Engineer: One phenylalanine stands out on this target: it sits in a loop between an aspartate and a proline, offering a greasy aromatic ring beside a negative charge. The target is a guanylate cyclase domain-containing protein from the Terrabacteria group, and the binder is a nanobody. Residues are numbered sequentially along each chain.

Target sequence: MTDIEASTALLRHLGDRYGDLLNDVRGIVRQAVVQAGGREVDAHADEFFAVFARSGAAIEATVAVQRTLSERAWPDGLDVRVRAGIHSGRPTLTETGYIGMTVHTVARVCSAGHGGQILVSGETKASIEGSLPAGVRFHSLGEHRLRGLTHGETLFQVMAEGLLADFPPLRTLPAR

Starting nanobody: EVQLVESGGGLVQAGGSLRLSCVASGITISYLRIAWYRQPPGNERDWVATIGPRTTKYADSVKGRFTVSRDNAKNTLYLQMNSLEPEDTATYYCWDLTNDIWGQGTLVTVSS

The predicted pose of the binder on its target:
């Protein structure tokens, strides 16, 4: 799952130019998903949701998204960034889409990060079975409380060549 | 609370130089994408330059004359303005995209 960091500020600031920016971001995400063998489930406003048969494919797609965004020219030199979250589980497929705790979890993992960051859950990290893309590493960020989840979630940052590595603290619930 | 405070504005003759400062508080400047904008009297804000963690970009109208730099130790962004022209007269603002925060502005007047 991805969304655009500071999308409301960009919309207010760029006005009519925001529509082209949004289309460009969606095009980049769609191409990366298709090339990694994933499937688009939903795209609403600045949010994008896709599913992959393998966690390694989701990582490949999100690394490609972040690299392409970082190399692209944007209006006013404003580097457009997406937050990216990956979670692995068994979502329930209905005629209207995917539902269940897996979908809520990936949304919270995504919103915990910063633009240019790729976060994966502990479930996603555990599901990697020798299929980790070349040059990709995980950096543990420890256990965090996420809105609407009763258990802490262990989060990892995906590290790869050409990605930003240093970020502020995660956007998670305060400790109690 | 993130705050941005611009300073260094003033009156300068055409062909002169001036250095503006943007001091950040409440956040580390190295994470920020900060843009300089300017608002000429009676006109809308125009983009001047943007600096992020890895890249710096300039509007065509200032390219080659203006340089953005940062001093992480002072948590400060600088706009070095050279070869100033009367058209550069404006209130200059820094803006943090991520937090959507503007500074108060600093006035630059370039006399002919």
């Amino acid at each position: 799952m991805t969304d655009i960091e500071a999308s409301t500020a960009l919309l207010r600031h760029l006005g009519d130019r925001y529509g082209d920016l949004l289309n460009d971001v969606r095009g980049i995400v769609r191409q990366a998903v298709v090339q990694a063998g994933g499937r688009e489930v939903d795209a609403h406003a600045d949010e994008f949701f896709a599913v992959f048969a393998r966690s390694g494919a989701a990582i490949e797609a999100t690394v490609a998204v972040q690299r392409t965004l970082s190399e692209r020219a944007w209006p006013d030199g404003l580097d457009v960034r997406v937050r990216a979250g990956i979670h692995s589980g068994r979502p329930t497929l209905t005629e209207t889409g995917y539902i269940g705790m897996t979908v809520h979890t990936v949304a919270r993992v995504c919103s915990a990060g910063h633009g240019g960051q790729i976060l994966v859950s502990g479930e996603t990290k555990a599901s990697i079975e020798g299929s980790l893309p070349a040059g990709v590493r995980f950096h543990s960020l420890g256990e965090h409380r996420l809105r609407g989840l009763t258990h802490g979630e262990t989060l990892f940052q995906v590290m790869a060549e050409g990605l930003l590595a240093d970020f502020p603290p995660l956007r998670t619930l305060p400790a109690r | 609370e993130v705050q941005l405070v611009e300073s260094g504005g003033g009156l300068v003759q055409a062909g002169g130089s001036l250095r503006l400062s943007c001091v950040a508080s409440g956040i580390t400047i190295s994470y920020l994408r900060i843009a300089w904008y300017r608002q000429p009297p009676g006109n809308e804000r125009d983009w001047v330059a943007t600096i992020g963690p890895r890249t710096t970009k300039y509007a065509d109208s200032v390219k080659g004359r203006f340089t953005v730099s940062r001093d992480n130790a002072k948590n400060t962004l600088y706009l070095q303005m050279n070869s100033l022209e009367p058209e550069d007269t404006a209130t200059y603002y820094c803006w943090d995209l991520t937090n959507d925060i503007w500074g108060q502005g600093t006035l630059v007047t370039v006399s002919s």

What does the starting design do at this site?

Analyst: First, a caution: every structure and every effect on binding discussed here comes from a prediction model, not from a laboratory test. In the model, the binder's Tyr31, in CDR1, lies against target Asp166, Phe167 and Pro168. Nearby, binder Arg33 pairs with target Glu5. CDR2 runs along target Asp76 and Gly77, while CDR3 meets the helix carrying target Ala9, Leu10, Arg12 and His13. This design is the first reference.

Engineer: What is the net effect on binding when the reference is altered to give the Pro53Ile + Trp95Leu variant?

Analyst: Pro53, in CDR2, only grazes target Arg81. Trp95, in CDR3, covers target His13 and Leu78. The prediction is a large net loss in binding, so the reference stays. The model finds no placement it trusts, which leaves no new contacts to read. One possible reason is that leucine lacks tryptophan's broad aromatic surface, but the pair doesn't separate the two changes.

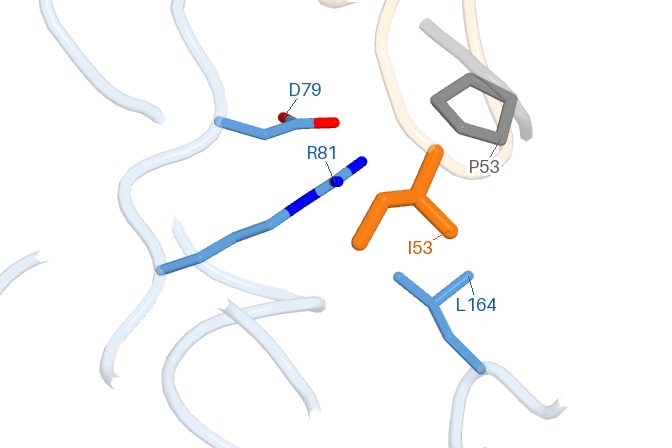
Pro53Ile, with the old side chain in gray, the new one in orange and target Asp79, Arg81 and Leu164 in blue, laid onto the earlier design's pose. These views use one predicted model apiece and draw its polar contacts as dashes; a bond that most other predictions lack is treated as absent in the text.

Engineer: Could Tyr31Leu + Arg33Asn + Leu97Gly + Asp100Tyr cost the binder some of its grip on the target?

Analyst: Tyr31 touches the Asp166-Phe167-Pro168 loop. Arg33 forms a salt bridge with target Glu5 and its side chain hydrogen-bonds to the backbone of target Asp79, though it also sits near the like-charged Arg81. In CDR3, Leu97 lies against target Ala6, Leu10 and Leu78, and Asp100 pairs with target Arg12. Yes, the grip is predicted to loosen severely, and the reference stands. No reliable pose emerges. Losing both charged partners, for Glu5 and for Arg12, may contribute, but four changes came together.

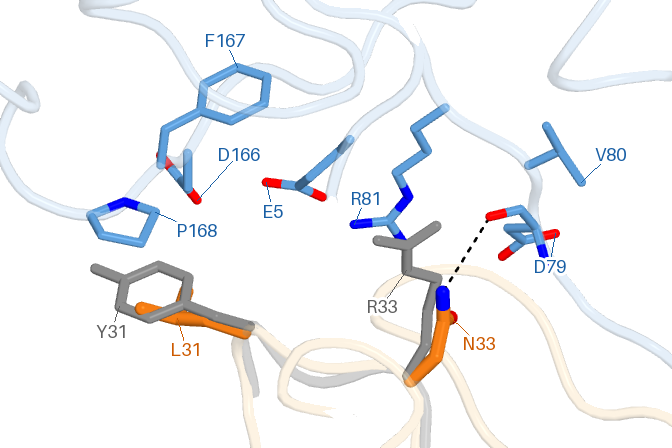
Arg33Asn and Tyr31Leu, with target Glu5, Asp79, Val80, Arg81, Asp166, Phe167 and Pro168.

Engineer: What happens to binding in the Tyr31Trp + Arg33Lys + Ala35Val + Thr50Glu variant?

Analyst: Tyr31 and Arg33 have the roles just described. Ala35, also in CDR1, has only marginal contact with target Leu78. Thr50, in CDR2, lies on target Gly77, and its side chain hydrogen-bonds to the backbone of target Asp76. Binding likely goes down, by a large margin, and the reference is kept. The model can't place this variant with confidence. Glutamate brings a larger, negatively charged side chain close to Asp76, which is a plausible problem, though not an isolated one.

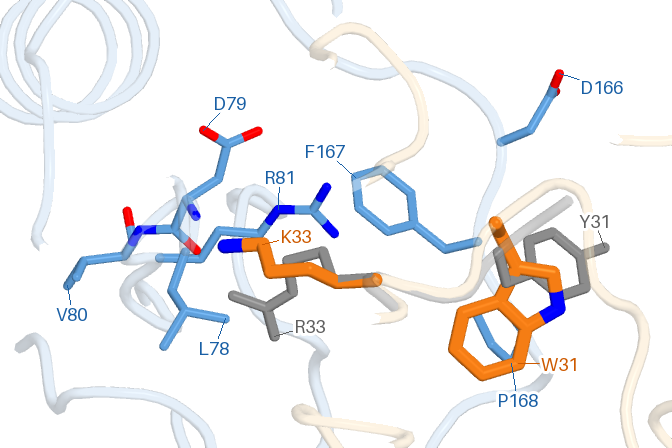
Tyr31Trp and Arg33Lys near target Leu78, Asp79, Val80, Arg81, Asp166, Phe167 and Pro168, laid onto the earlier design's pose.

Engineer: What is the net effect on binding of Tyr31Phe + Arg33Tyr + Thr50Val + Asp100Ala?

Analyst: The original residues serve the phenylalanine loop, Glu5 and Asp79, the Asp76 backbone, and Arg12, in that order. The model expects a large net loss, and the reference remains. Again there is no dependable pose. Alanine can't offer Arg12 a negative charge, which may matter, but the other three changes could share the blame.

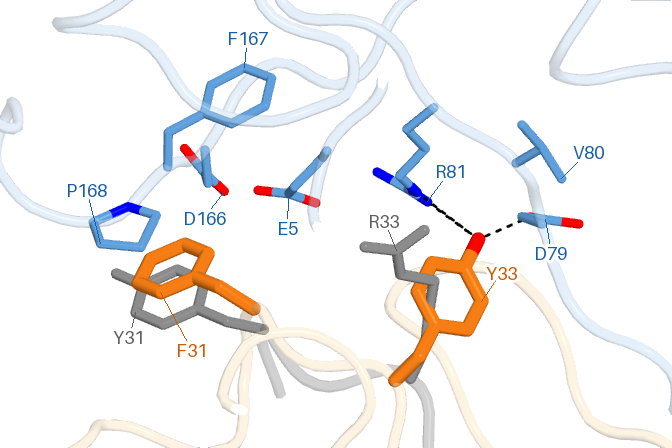
Arg33Tyr and Tyr31Phe, with target Glu5, Asp79, Val80, Arg81, Asp166, Phe167 and Pro168.

Engineer: Could Tyr31Phe + Leu32Ala + Pro53Ile + Thr98Ile cost the binder some of its grip?

Analyst: Tyr31 covers the phenylalanine loop, and Leu32 has no steady contact with the target. Pro53 grazes Arg81, and Thr98, in CDR3, makes only light contact with target Glu5, Ala6 and Arg171. No, the grip is predicted to tighten, and this variant becomes the reference. Phe31 keeps all three of the tyrosine's contacts, Ile53 now reaches target Leu164, and Ile98 rests on Glu5. Trp95 and Leu97 both give up Leu78. The extra nonpolar surface of the two isoleucines may help, but no single change can be credited.

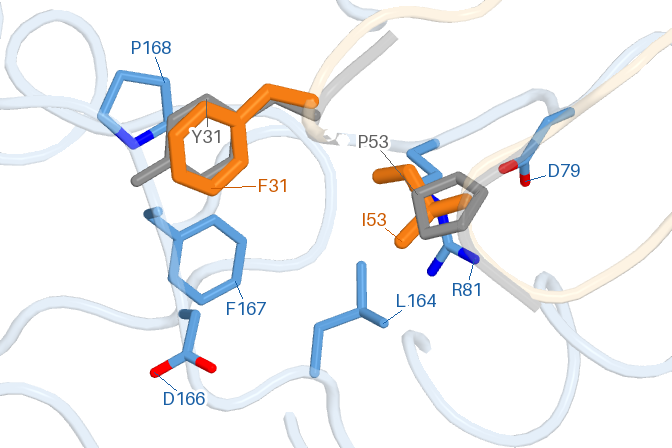
Tyr31Phe and Pro53Ile, with target Asp79, Arg81, Leu164, Asp166, Phe167 and Pro168.

Engineer: What happens to binding in the Arg54Leu + Ile98Thr variant?

Analyst: In the new reference, Arg54 of CDR2 lies on target Leu164, and its side chain hydrogen-bonds to the backbone of target Leu163. Ile98 rests on Glu5. Binding likely goes down, so the reference holds. Leu54 keeps Leu164 but not the hydrogen bond, and Thr98 returns to light contact. Ile53 gains Arg81, while Tyr37 loses its packing on Asp76 and Leu97 loses Ala6. Threonine's smaller, more polar side chain may be part of the cause.

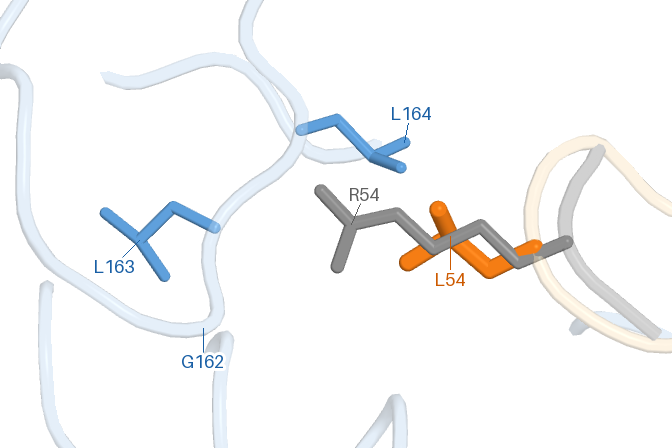
Arg54Leu, with target Gly162, Leu163 and Leu164.

Engineer: What is the net effect on binding of Phe31Asn + Ile98Leu?

Analyst: Phe31 covers Asp166, Phe167 and Pro168, and Ile98 rests on Glu5. No net effect is predicted, and the reference is unchanged. Leu98 keeps Glu5, but Asn31 has no steady contact with the target. Ile53 also loses Leu164, and Leu97 loses Ala6. The contacts don't explain how binding holds up. They do warn against calling an aromatic at position 31 indispensable.

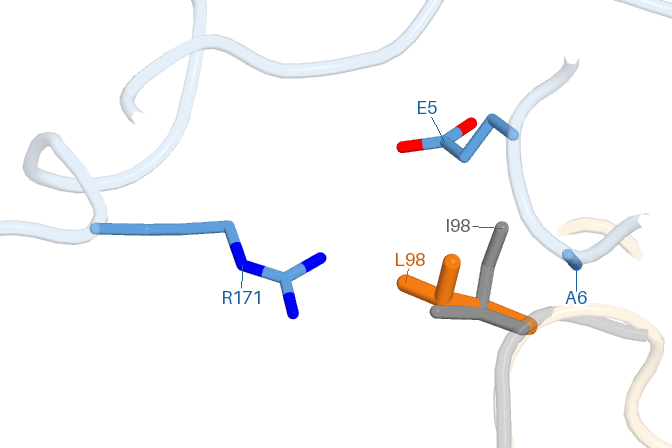
Ile98Leu, with target Glu5, Ala6 and Arg171.

Engineer: Could Phe31Ile + Ile53Pro + Leu97Ile + Ile98Arg cost the binder some of its grip?

Analyst: Phe31 covers the phenylalanine loop, Ile53 touches Leu164, Leu97 sits against Ala6 and Leu10, and Ile98 meets Glu5. Yes, the grip is predicted to loosen, and the reference stays. Yet Ile31 and Pro53 keep their partners, Arg98 touches both Glu5 and Pro168, and Thr55 gains a hydrogen bond to Asp79. The visible setback is at Ile97, which trades Ala6 and Leu10 for Leu78. That may weaken the nonpolar contact with the helix, but it is only one of four changes.

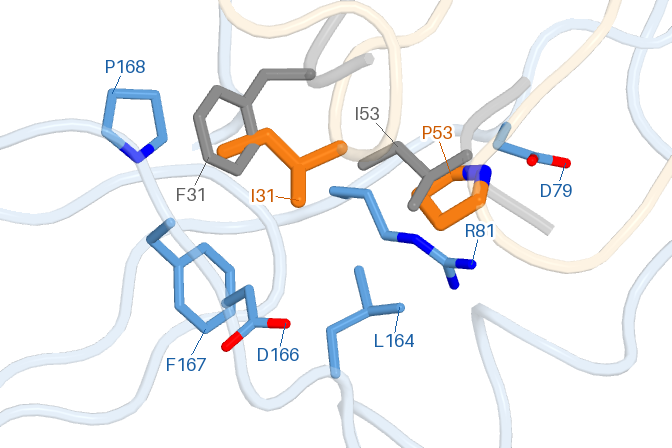
Phe31Ile and Ile53Pro, with target Asp79, Arg81, Leu164, Asp166, Phe167 and Pro168.

Engineer: What happens to binding in the Arg33His + Thr50Arg + Leu97Met + Asp100Trp variant?

Analyst: Arg33 pairs with Glu5 and Asp100 with Arg12. Thr50 holds the Asp76 backbone and touches Gly77 and Leu78, while Leu97 meets Ala6 and Leu10. Binding likely goes down, by a large margin, and the reference survives. No trustworthy pose is found. Tryptophan has no charge to pair with Arg12, a likely handicap, though the test doesn't single it out.

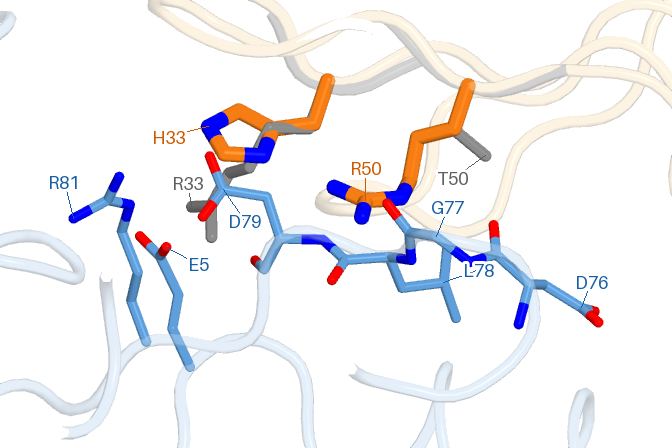
Arg33His and Thr50Arg near target Glu5, Asp76, Gly77, Leu78, Asp79 and Arg81, laid onto the earlier design's pose.

Engineer: What is the net effect on binding of Phe31Tyr + Arg33Tyr + Leu97Arg + Asp100Gly?

Analyst: These positions serve the phenylalanine loop, Glu5 with Asp79, the Ala6-Leu10 patch, and Arg12. A large net loss is predicted, and the reference is retained. The model settles on no clear pose. Arginine at 97 would put a charge where leucine met nonpolar side chains, a plausible mismatch among several changes.

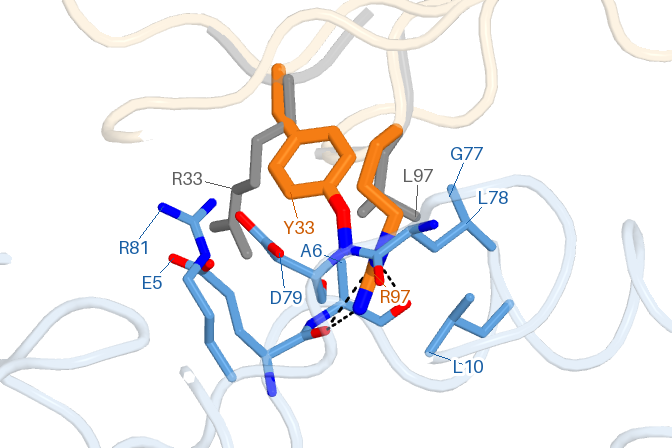
Arg33Tyr and Leu97Arg, with target Glu5, Ala6, Leu10, Gly77, Leu78, Asp79 and Arg81.

Engineer: Could Phe31Leu + Arg33Leu + Leu97Trp + Ile98Thr cost the binder some of its grip?

Analyst: The old residues cover the phenylalanine loop, pair with Glu5, fill the Ala6-Leu10 patch and rest on Glu5, respectively. Yes, the grip is predicted to loosen, and the reference stays. Leu31 keeps only Asp166, Leu33 lies against Arg81, Trp97 moves to Leu78 and Asp79, and Thr98 still touches Glu5. An uncharged leucine at 33 can't form the salt bridge to Glu5, which probably hurts, alongside the other losses.

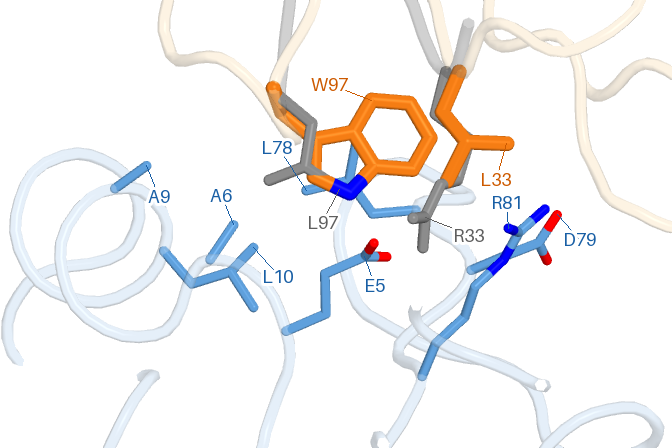
Leu97Trp and Arg33Leu, with target Glu5, Ala6, Ala9, Leu10, Leu78, Asp79 and Arg81.

Engineer: What happens to binding in the Thr50Ile + Ile53Phe + Arg54Met + Asp100Gly variant?

Analyst: Thr50 bonds to the Asp76 backbone, Ile53 touches Leu164, Arg54 reaches Leu163 and Leu164, and Asp100 pairs with Arg12. Binding likely goes down, again by a large margin, and the reference is kept. No pose is reliable. Isoleucine lacks the hydroxyl that threonine uses for its hydrogen bond, and that may count, but the effects can't be divided.

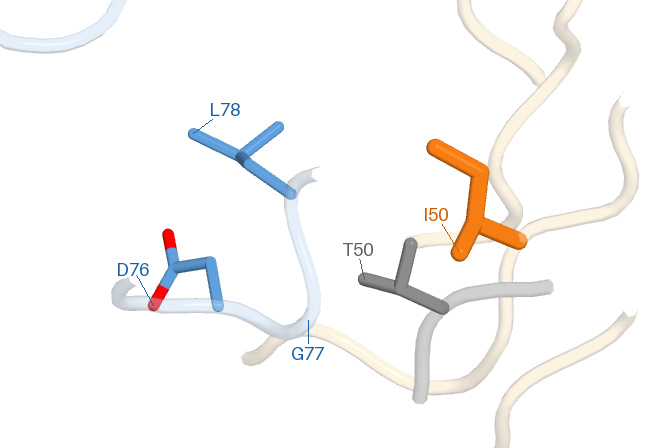
Thr50Ile, with target Asp76, Gly77 and Leu78.

Engineer: What is the net effect on binding of Arg33Lys + Arg54Gly?

Analyst: Arg33 has its salt bridge to Glu5 and its hydrogen bond to the Asp79 backbone. Arg54 has the Leu163 backbone and Leu164. A net gain is predicted, and this variant becomes the reference. Lys33 keeps those interactions and adds a salt bridge to Asp79, still with Arg81 close by. Gly54 touches nothing steadily. The additional charge pairing is a reasonable explanation, though the glycine could also play a part.

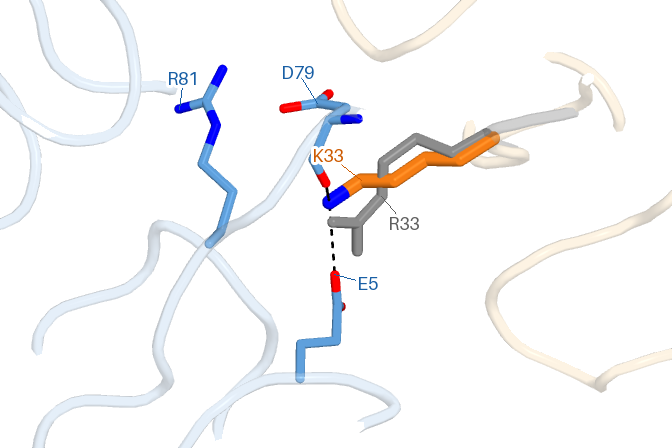
Arg33Lys, with target Glu5, Asp79 and Arg81.

Engineer: Could Phe31Met + Trp95Leu cost the binder some of its grip?

Analyst: Phe31 covers the phenylalanine loop, and Trp95 now lies on His13. Yes, the grip is predicted to loosen severely, so the reference stands. The model offers no confident placement. Both changes remove an aromatic ring, and the loss of that flat surface may be the trouble.

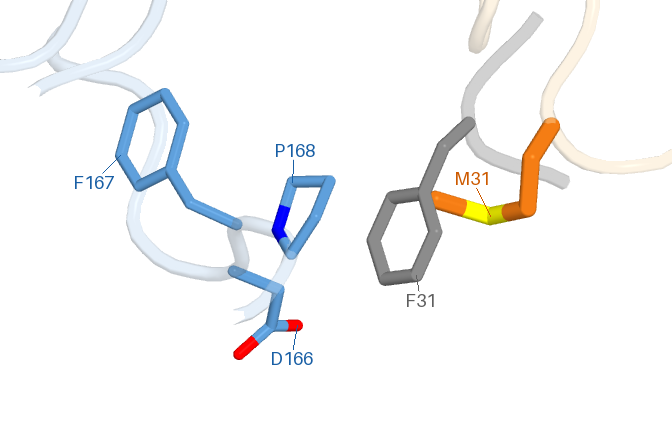
Phe31Met, with target Asp166, Phe167 and Pro168.

Engineer: What happens to binding in the Phe31Tyr + Lys33Arg variant?

Analyst: Phe31 covers the phenylalanine loop, and Lys33 pairs with both Glu5 and Asp79. Binding likely goes down, and the reference remains. Tyr31 keeps all three contacts. Arg33 keeps Glu5 and the Asp79 backbone but loses the salt bridge to Asp79, the likelier reason for the drop, although tyrosine's added hydroxyl isn't ruled out.

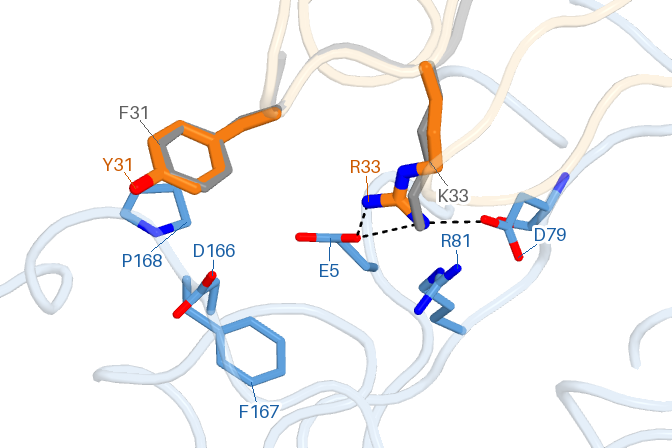
Lys33Arg and Phe31Tyr, with target Glu5, Asp79, Arg81, Asp166, Phe167 and Pro168.

Engineer: What is the net effect on binding of Ile29Val + Ser30Lys?

Analyst: Neither CDR1 residue has a steady contact with the target. A net gain is predicted, and the variant is carried forward as the reference. Val29 still touches nothing, while Lys30 forms a salt bridge with Asp166. That opposite-charge pairing is the probable source of the gain, though the valine was not tested apart from it.

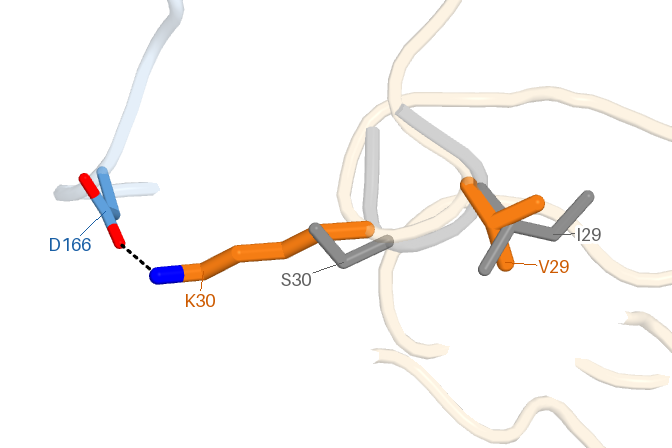
Ser30Lys and Ile29Val, with target Asp166.

Engineer: Which design finishes as the overall best?

Analyst: This last variant does, and it is predicted to bind far better than the starting design. It carries Ile29Val, Ser30Lys, Tyr31Phe, Leu32Ala, Arg33Lys, Pro53Ile, Arg54Gly and Thr98Ile.

Final nanobody: EVQLVESGGGLVQAGGSLRLSCVASGITVKFAKIAWYRQPPGNERDWVATIGIGTTKYADSVKGRFTVSRDNAKNTLYLQMNSLEPEDTATYYCWDLINDIWGQGTLVTVSS

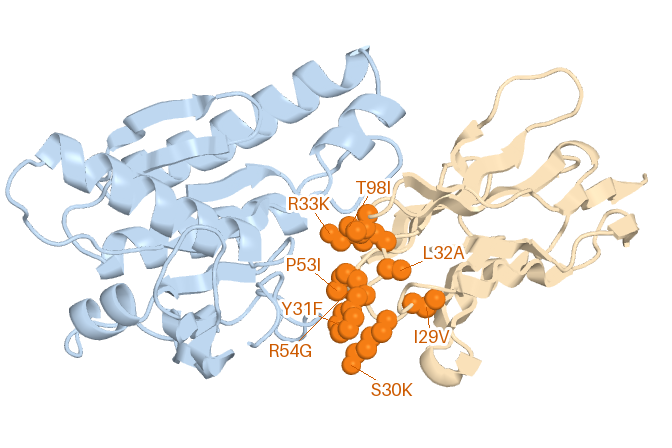
The whole final complex, with the target in pale blue, the binder in pale orange and the side chains that differ from the start as orange spheres.

Engineer: So what does this target want from a binder?

Analyst: The predictions favor positive charge in CDR1, facing the target's acidic residues. Lysine at 33 can serve Glu5 and Asp79, and lysine at 30 can serve Asp166. Every variant with an uncharged residue or histidine at 33 fares worse, always alongside other changes. At 31, phenylalanine suits the Asp166-Phe167-Pro168 loop, but the asparagine result makes that a preference, not a rule.

In CDR2, they favor keeping Thr50, small and able to hydrogen-bond to the Asp76 backbone; all four replacements come with large predicted losses. Isoleucine at 53 suits Leu164, and position 54 seems to tolerate glycine.

In CDR3, they favor an aspartate at 100 for Arg12, a tryptophan at 95 against His13, and a leucine at 97 for Ala6 and Leu10. No replacement at these three appears in an improved variant, though none was tried alone. At 98, isoleucine or leucine looks better than threonine or arginine.

What to avoid, then, is removing the charges that face Glu5 and Arg12, shrinking Trp95, or putting a charge at 97.